The target is an Actinomyces transcriptional regulator, the AbiEi antitoxin of a type IV toxin-antitoxin system.

Target sequence: MNAAQPGPARLTSPPAPVIVITKETATLDNGPRHPERIDGLIRIASGIYTEAASWGTMAPRERHEVLIEAVRRIEQGTILIGASAAIAYGLPIVGMRLGRVEALRVSGQRSATTLLHRRHREGLTGISENQGLLLSSVADTVIDIARWGGLIPGVCAMDAALHEELCVWEEIQEALERLPAGSRGVRTARTALGLADKRSESPGESVSRVRQWQGRLPRPVLQYVLDVGGRVIRVDFFWAQINLVGEYDGRIKYDAASFGKDPRAVLLDEKDRQNDLEDLYGVKVRRWRWADAWYHDGAAMIERLVRAGLEQMPAPWPLRA

The starting design was a three-helix minibinder of 63 residues: DESLRFYKKQLDKMAQFFRRRGQLEQFLRDLREEAKETTNREYRRFLRSFAREVEREIRRRRR

Folding the sequences together gives this model.
């Protein structure tokens, strides 16, 4: 068994926003004594300030990373769990609201502060240390994403953890078995584990697969390699029974300069890929985007695949777990 | 189980595809790996039964 090391946490990067903490500034000879009085700062939690301009442009994940950094500085010994631990591991958070930093509640602690939301969590298999943070193990973390966030968030986190080799499937299974009988959300976590697949390379692929399962489509082969005369291409989803390739398109239609490519070159690359698949590899191709998989239980994606010839089954395919 | 019967039909079609591409031995390895990894006893039995069908087909074609 190979336990992959967690990748570097994405809690800090060269352009990270300034964090000003009242407790730290009050003890510094040269630090500001009253950060609430400094123009351009915004309060993000009790005694914690950051640059208003930077904060205003941040996505929820980026804002949460700033809060985690504050925990790293002033709440040493706090064990992160759930979505906060997942973010510290670099795992995707899909369909979950991010608020306070989620932490393990030790007996006698308050359930919440302006920075922390503490939860009881029995049966942790381990605590890891990552860049000065204490985290529930990867396995415990992805289980709790499923338990507290639901099936799709859980599968997305599990797939990513397995794909990045942060844990192996059996470690998640063992961690799930350590939870007390009747623990909230265990059935959802068990279903998520049964669906989890290390070959999924993005949340969009993970969501698509969960929706395909719920919609009773035949199980796809993920990341299938087509080889025709030494020419090799790898596709997101493959249904061999009808020679069908499915491709999740995560492309954001913005200025190609944001992606480092001319918009026309991007469109031509996609057309060339589909033409190659159809002409050189002899497969049918269907593509879909996030909205097709996410909304309305993935109806748009499912209908597109059924129209291509997939037959819906009387029940979802059998799960691994 | 009626669901497994329908799933078998899907697997038969997949085996047909992989046979035509000379990939039936890889398909057999994939079936065995999934059977080894699953904790679902009924599914494991089903996968092993189907894997035996594929193996027999491979042996027939080698004669």
């Amino acid at each position: 068994m190979n336990a992959a090391q967690p990748g570097p946490a994405r809690l800090t990067s060269p352009p990270a926003p300034v964090i000003v903490i009242t407790k730290e500034t009050a003890t510094l000879d040269n630090g500001p004594r009253h950060p609430e009085r400094i123009d351009g700062l915004i309060r993000i939690a009790s005694g914690i300030y950051t640059e208003a301009a930077s904060w205003g442009t941040m996505a929820p994940r980026e804002r949460h990373e700033v809060l985690i950094e504050a925990v790293r500085r002033i709440e040493q010994g706090t064990i992160l769990i759930g979505a906060s631990a997942a973010i510290a591991y670099g795992l995707p958070i899909v369909g979950m609201r991010l608020g306070r930093v989620e932490a393990l509640r030790v007996s006698g602690q308050r359930s919440a502060t302006t920075l922390l939301h503490r939860r009881h969590r029995e049966g942790l298999t381990g605590i890891s240390e990552n860049q000065g943070l204490l985290l529930s193990s990867v396995a415990d973390t992805v289980i709790d994403i499923a338990r507290w966030g639901g099936l799709i968030p859980g599968v997305c986190a599990m797939d990513a953890a397995l794909h990045e080799e942060l844990c192996v499937w059996e470690e998640i299974q063992e961690a799930l078995e350590r939870l007390p009988a009747g623990s909230r959300g265990v059935r959802t976590a068990r279903t998520a584990l049964g669906l989890a697949d290390k070959r999924s390379e993005s949340p969009g692929e993970s969501v698509s697969r969960v929706r395909q399962w719920q919609g009773r489509l035949p199980r796809p082969v993920l990341q299938y390699v087509l080889d025709v005369g030494g020419r090799v291409i790898r596709v997101d989803f493959f249904w061999a029974q009808i020679n069908l390739v499915g491709e999740y398109d995560g492309r954001i239609k913005y200025d190609a300069a944001s992606f480092g490519k001319d918009p026309r070159a991007v469109l031509l690359d996609e057309k060339d890929r589909q033409n190659d698949l159809e002409d050189l590899y002899g497969v049918k191709v269907r593509r879909w985007r996030w909205a097709d998989a996410w909304y309305h239980d993935g109806a748009a994606m499912i209908e597109r695949l059924v129209r291509a010839g997939l037959e819906q089954m009387p029940a979802p395919w059998p799960l691994r777990a | 189980d009626e669901s497994l019967r329908f799933y078998k039909k899907q697997l038969d079609k997949m085996a047909q595809f992989f046979r035509r591409r000379g990939q039936l031995e890889q398909f057999l390895r994939d079936l065995r790996e999934e059977a080894k990894e699953t904790t679902n006893r009924e599914y494991r039995r089903f996968l092993r039964s189907f894997a035996r069908e594929v193996e027999r087909e491979i042996r027939r074609r080698r004669r």

The site combined an aromatic patch around Y224, F238 and A240 with loops bearing prolines (P218, P314, P318) and charged residues (R219, E311, R320). The binder approached it mainly through helix 1, supported by helix 2 and the following loop. All structures and changes in binding described here were computed, and none was measured. Each mutant was compared with the parent sequence, the best design at that point.

## Mutant 1: K13M, F18V

In binder helix 1, K13 had packed against target Q241 and formed a salt bridge with E311, while F18 lay against Y224 and A240. Predicted affinity decreased, and neither substitution was kept. No reliable pose emerged, but losing a charge pair, an aromatic ring or both could have been responsible.

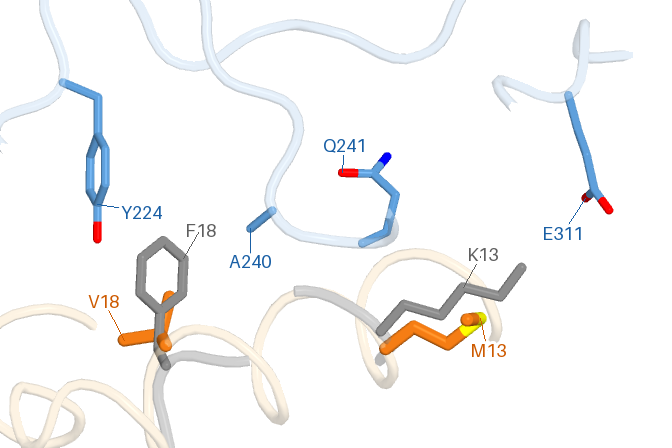
K13M and F18V overlaid on the parent pose near target Y224, A240, Q241 and E311, with old side chains gray, new ones orange and target residues blue. Only one of the repeated predictions is pictured each time, with dashes for its possible hydrogen bonds; the text follows the consensus of the predictions, so the two can differ.

## Mutant 2: E34K

Binder E34, in helix 2, had formed a salt bridge with target R219. Reversing its charge left predicted affinity essentially unchanged, and E34 stayed. The lysine only grazed R219, while binder E37 switched its salt bridge from R320 to R219 and binder K9 paired with E311. These gains may have offset the losses, which included two hydrogen bonds to the R320 backbone.

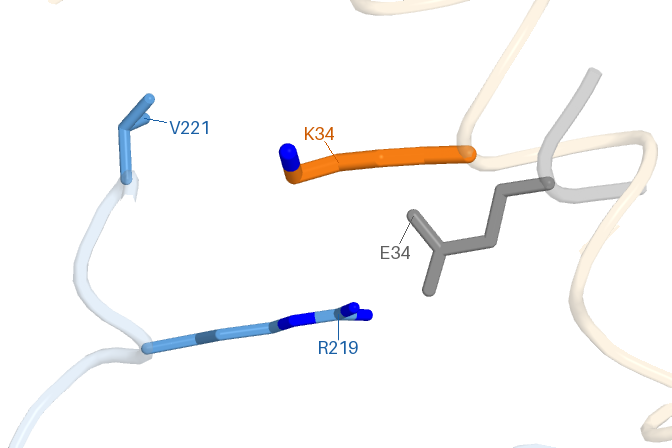
E34K beside target R219 and V221.

## Mutant 3: L4V, Y7W, F17M, E37Q

Binder L4 had skimmed target P318, Y7 had rested on it, F17 had covered F238 and A240, and E37 had paired with R320. The mutant came out behind in the prediction and was dropped. Its placement was uncertain, leaving lost aromatic packing or lost charge as possible causes.

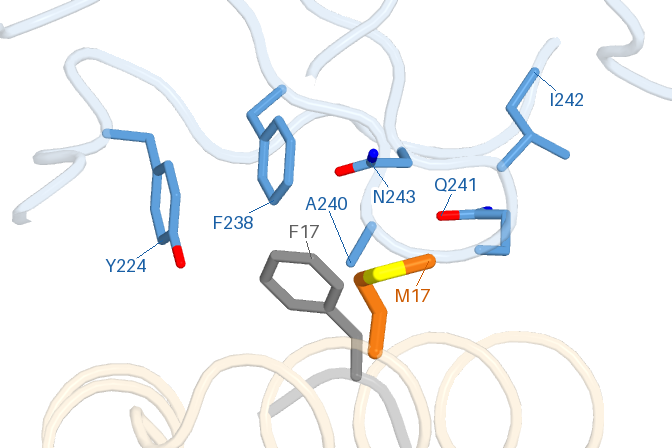
F17M among target Y224, F238, A240 and N243.

## Mutant 4: Y7W

Here binder Y7, the helix 1 residue against target P318, was changed alone. The predicted effect was positive, and W7 entered the parent sequence. The larger ring touched M313 and P318 only lightly. Binder E2 gained packing with P314 and K9 a salt bridge with E311, while the binder loop lost two hydrogen bonds to R320. These mixed contacts did not clearly explain the gain.

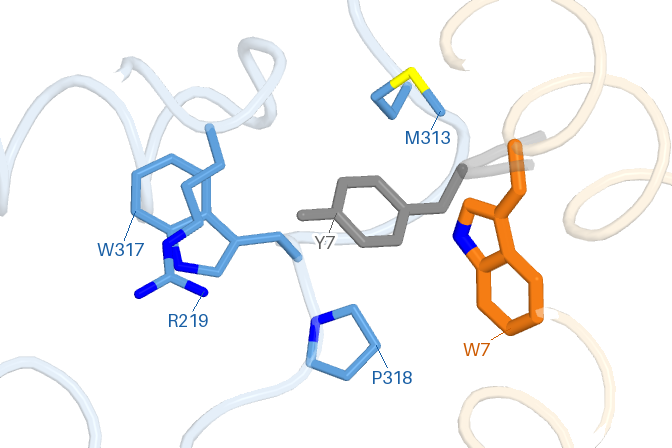
Y7W near target M313, W317 and P318.

## Mutant 5: E2L, R21P, E34Q, E37D

Binder E2 had contacted target P314, R21 had brushed N243, E34 had paired with R219, and E37 had lain along R320. Predicted affinity decreased sharply, so the parent sequence stood. No dependable pose was found. Proline may have disrupted helix 1, although its effect could not be separated from the changes to the acidic residues.

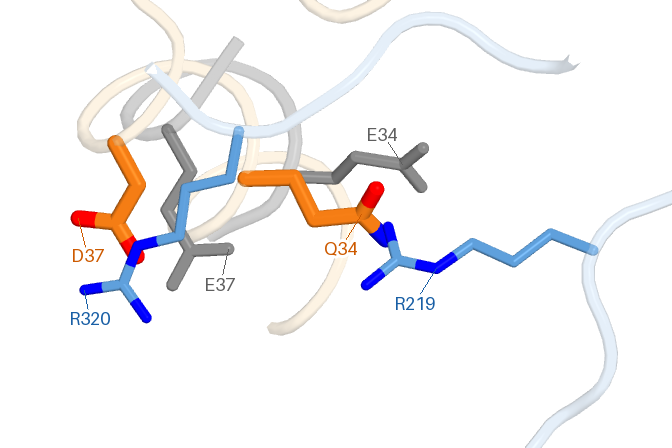
E34Q and E37D overlaid on the parent pose beside target R219 and R320.

## Mutant 6: M14Q

Binder M14, in helix 1, had packed against target Q241. With glutamine there, the design came out far behind in the prediction and was set aside. It could not be placed reliably, suggesting that a polar amide was a poor replacement for methionine's nonpolar surface in this sequence.

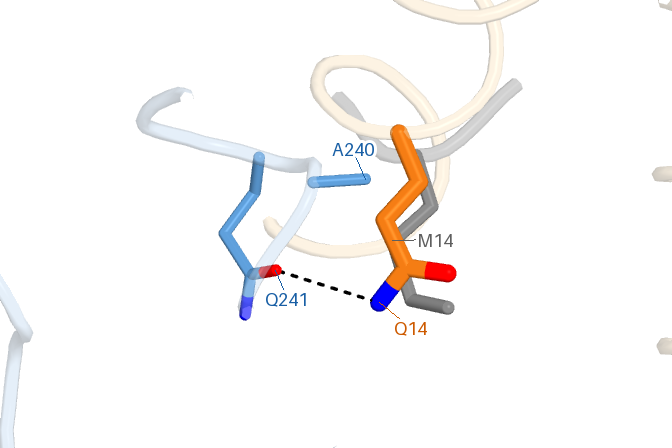
M14Q beside target A240 and Q241.

## Mutant 7: W7F, K9N, M14N, T38V

Binder K9 had paired with target E311 and M14 had met Q241, while W7 had grazed M313 and P318, and T38 had grazed P318 and L319. The predicted effect was strongly negative, and nothing was retained. The pose was unresolved; the missing charge and a shorter, polar residue at position 14 were plausible contributors.

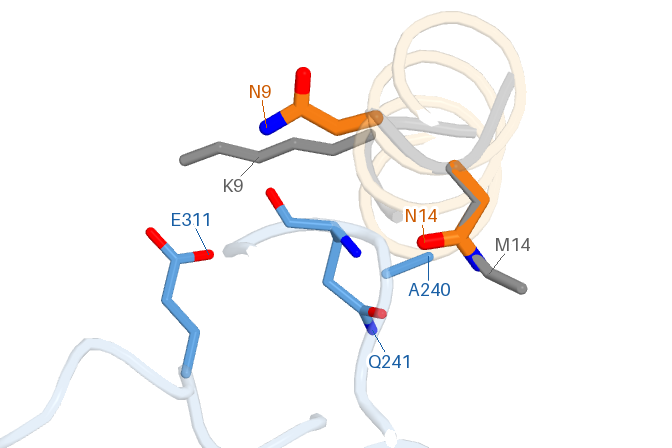
M14N and K9N overlaid on the parent pose near target A240, Q241 and E311.

## Mutant 8: F18V

This substitution removed only the binder ring that had sat against target Y224 and A240. A large decrease in predicted affinity followed, and F18 stayed. No convincing complex was modelled. Valine was probably too short to cover the patch, and its branched side chain also suits helices less well.

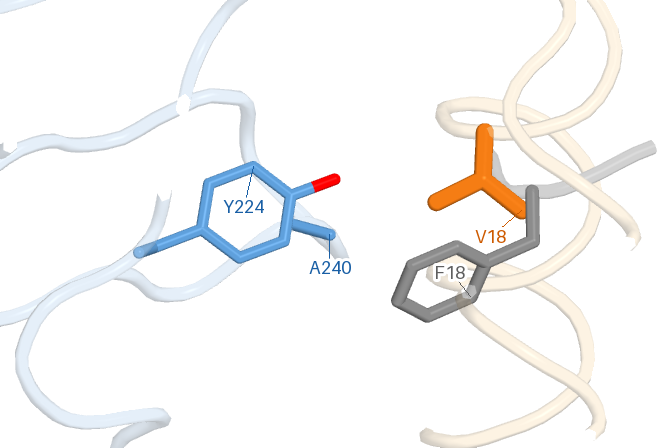
F18V facing target Y224 and A240.

## Mutant 9: F6I, T38I

Binder F6 had packed against target M313 and P314, and loop residue T38 had lightly touched P318 and L319. The mutant came out about level in the prediction and was not adopted. I6 kept both partners and I38 settled against P318. Binder W7 gained packing with M313 and W317, and Q10 a hydrogen bond to E311, while E2 left P314. An aliphatic residue thus seemed adequate at position 6, at least in this pairing.

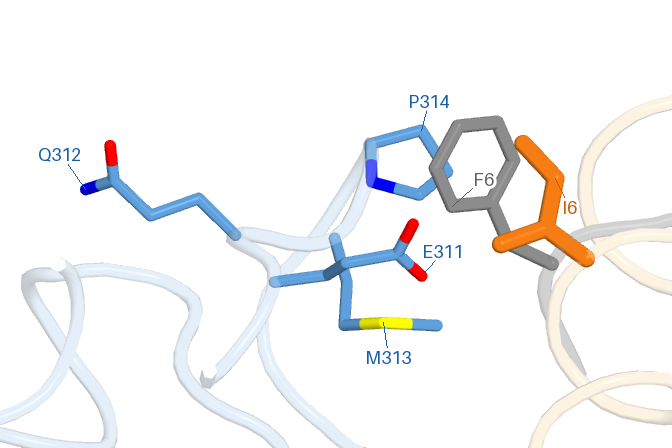
F6I beside target M313 and P314.

## Mutant 10: E2K, F6Y, Q10G, F17Y

Along binder helix 1, E2 had touched target P314, F6 had met M313 and P314, and F17 had covered F238 and A240. Q10 had contacted P218 and hydrogen-bonded to Q241. Predicted affinity decreased greatly, and the set was discarded. Without a trustworthy pose the cause remained open, though glycine could have both removed contacts and loosened the helix.

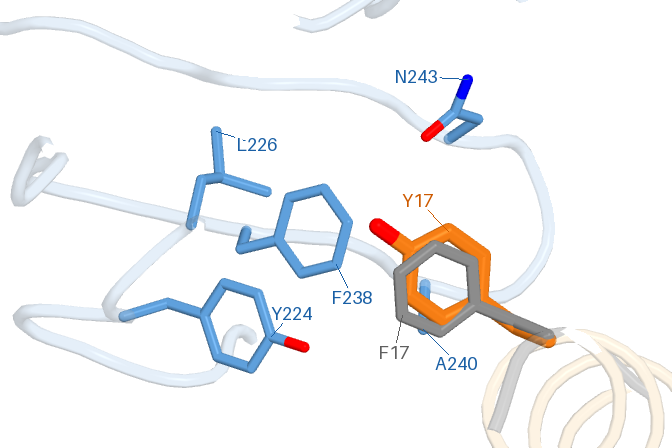
F17Y overlaid on the parent pose near target Y224, F238, A240 and N243.

## Mutant 11: R21F, T39G

Binder R21, late in helix 1, had made only glancing contact with target N243, and loop residue T39 had rested on A321. This pair came out far ahead in the prediction, and both joined the parent sequence. F21 packed against target Y281, G39 formed a backbone hydrogen bond with L319, and binder E34 added packing with R219. The aromatic contact, glycine's backbone freedom or both may have helped.

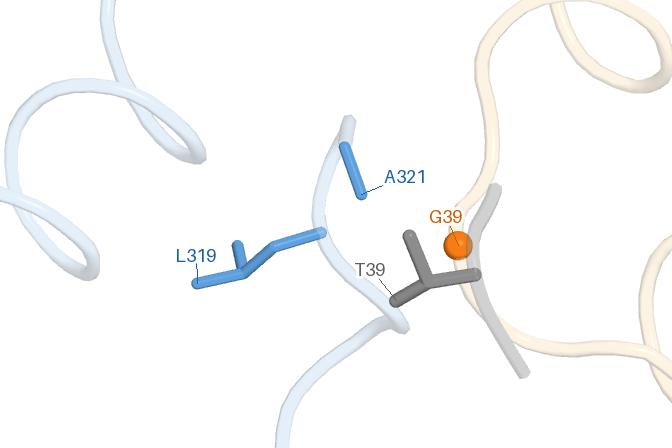
T39G beside target L319 and A321.

## Mutant 12: K9Y, T38M

Binder K9 had formed a salt bridge with target E311, while T38 had skirted P318 through A321. The predicted effect was heavily negative, leaving the parent sequence as it was. Y9 scarcely reached E311. M38 packed against P318 and L319, but binder E34 and N40 lost their packing with R219 and P318, respectively. Either the lost charge pair or a displaced loop could have outweighed the new contacts.

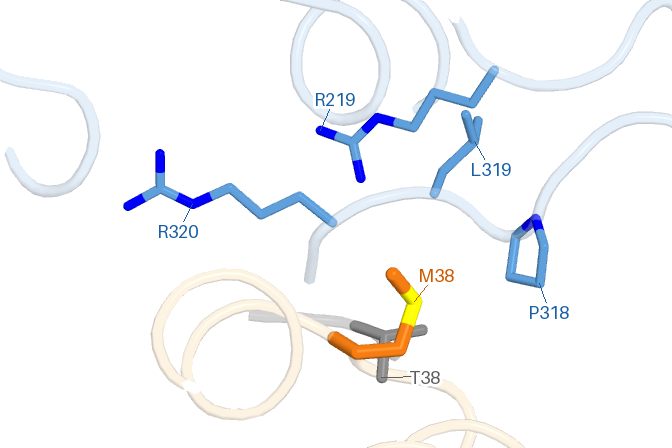
T38M near target R219, P318, L319 and R320.

## Mutant 13: Q10D, M14Q, F18Y, F21R

In binder helix 1, Q10 had hydrogen-bonded to target Q241, M14 had met A240 and Q241, F18 had met Y224 and A240, and F21 had lain on Y281. Predicted affinity hardly moved, and the parent sequence was retained. D10 kept the hydrogen bond, Q14 and Y18 kept their predecessors' partners, and R21 hydrogen-bonded to the Y281 backbone. M14Q had been costly alone, so its effect apparently depended on the surrounding sequence.

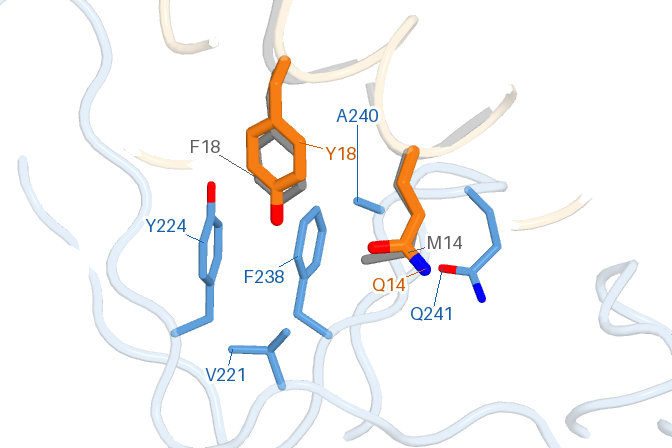
F18Y and M14Q near target Y224, F238, A240 and Q241.

## Mutant 14: Q10L, M14Q, F18L, F21V

The same four binder positions, which had contacted target Q241, A240, Y224 and Y281, received a mostly aliphatic set. It came out well behind in the prediction, by a large margin, and was dropped. No pose was credible. Since the previous mutant had tolerated Q14, losing the ring at position 18 was a reasonable suspect, though it was not isolated here.

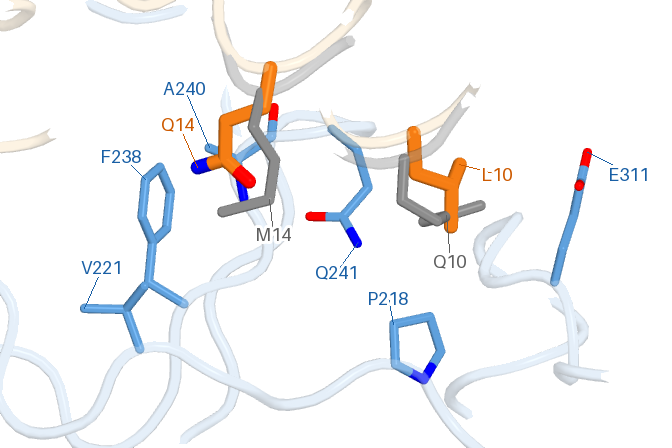
M14Q and Q10L overlaid on the parent pose near target P218, A240 and Q241.

## Mutant 15: M14W, T38W

Binder M14 had fitted against target A240 and Q241, and T38 had loosely bordered P318 through A321. Predicted affinity decreased steeply, and neither tryptophan was kept. The binding geometry was uncertain, but one or both rings may have been too bulky.

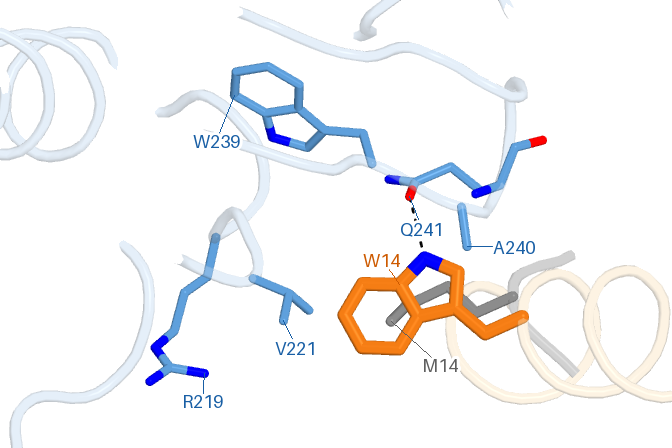
M14W among target R219, V221, A240 and Q241.

## Mutant 16: Q10M, F18Y, Q23K, N40S

Binder Q10 had hydrogen-bonded to target Q241, F18 had covered Y224 and A240, Q23 in helix 2 had brushed Y224, and loop residue N40 had contacted P318. Predicted affinity increased, and all four substitutions were kept. M10 packed against P218 and Q241, Y18 and S40 preserved the earlier contacts, and K23 only grazed Y224, V225 and Y281. Methionine's nonpolar packing was a possible explanation, but no substitution was tested alone.

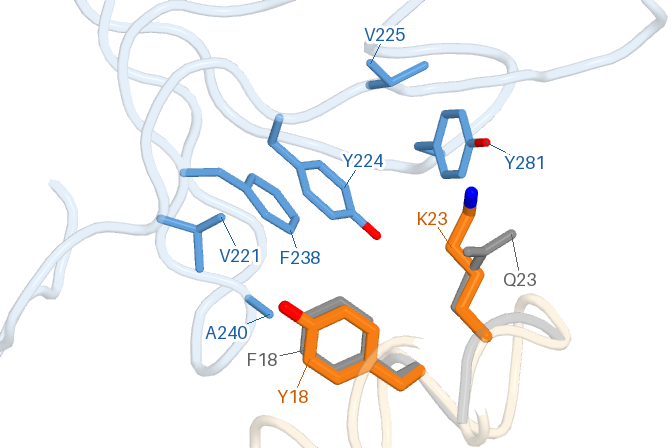
F18Y and Q23K near target Y224, V225, A240 and Y281.

## What the predictions favored

Mutant 16 was the best design overall, carrying Y7W, Q10M, F18Y, R21F, Q23K, T39G and N40S. It came out far ahead of the start in the prediction, with a confidently modelled interface.

Final sequence: DESLRFWKKMLDKMAQFYRRFGKLEQFLRDLREEAKETGSREYRRFLRSFAREVEREIRRRRR

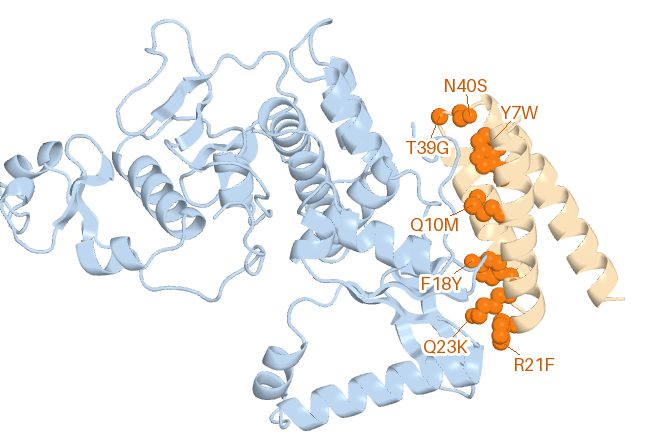
The final complex, with the target pale blue, the binder pale orange and side chains that differ from the start as orange spheres.

The predictions favored a largely nonpolar face on binder helix 1. This meant aromatics at 17, 18 and 21 against target F238, A240, Y224 and Y281, and flexible methionines at 10 and 14 around Q241. Position 6 suited a hydrophobic residue beside M313 and P314, and tryptophan was preferred to tyrosine at 7, near P318.

Around that face, the best model paired binder K9 with target E311, E34 with R219 and E37 with R320, although the charge at 34 was dispensable. Small binder residues at 39 and 40 lay against L319 and P318, with Y43 also on P318.

The predictions argued most directly against valine at 18 and against glutamine at 14 introduced alone. Glycine or proline within helix 1, loss of the K9 charge, tryptophan at 14, and methionine or tryptophan at 38 also looked worth avoiding, though that evidence came only from combined substitutions.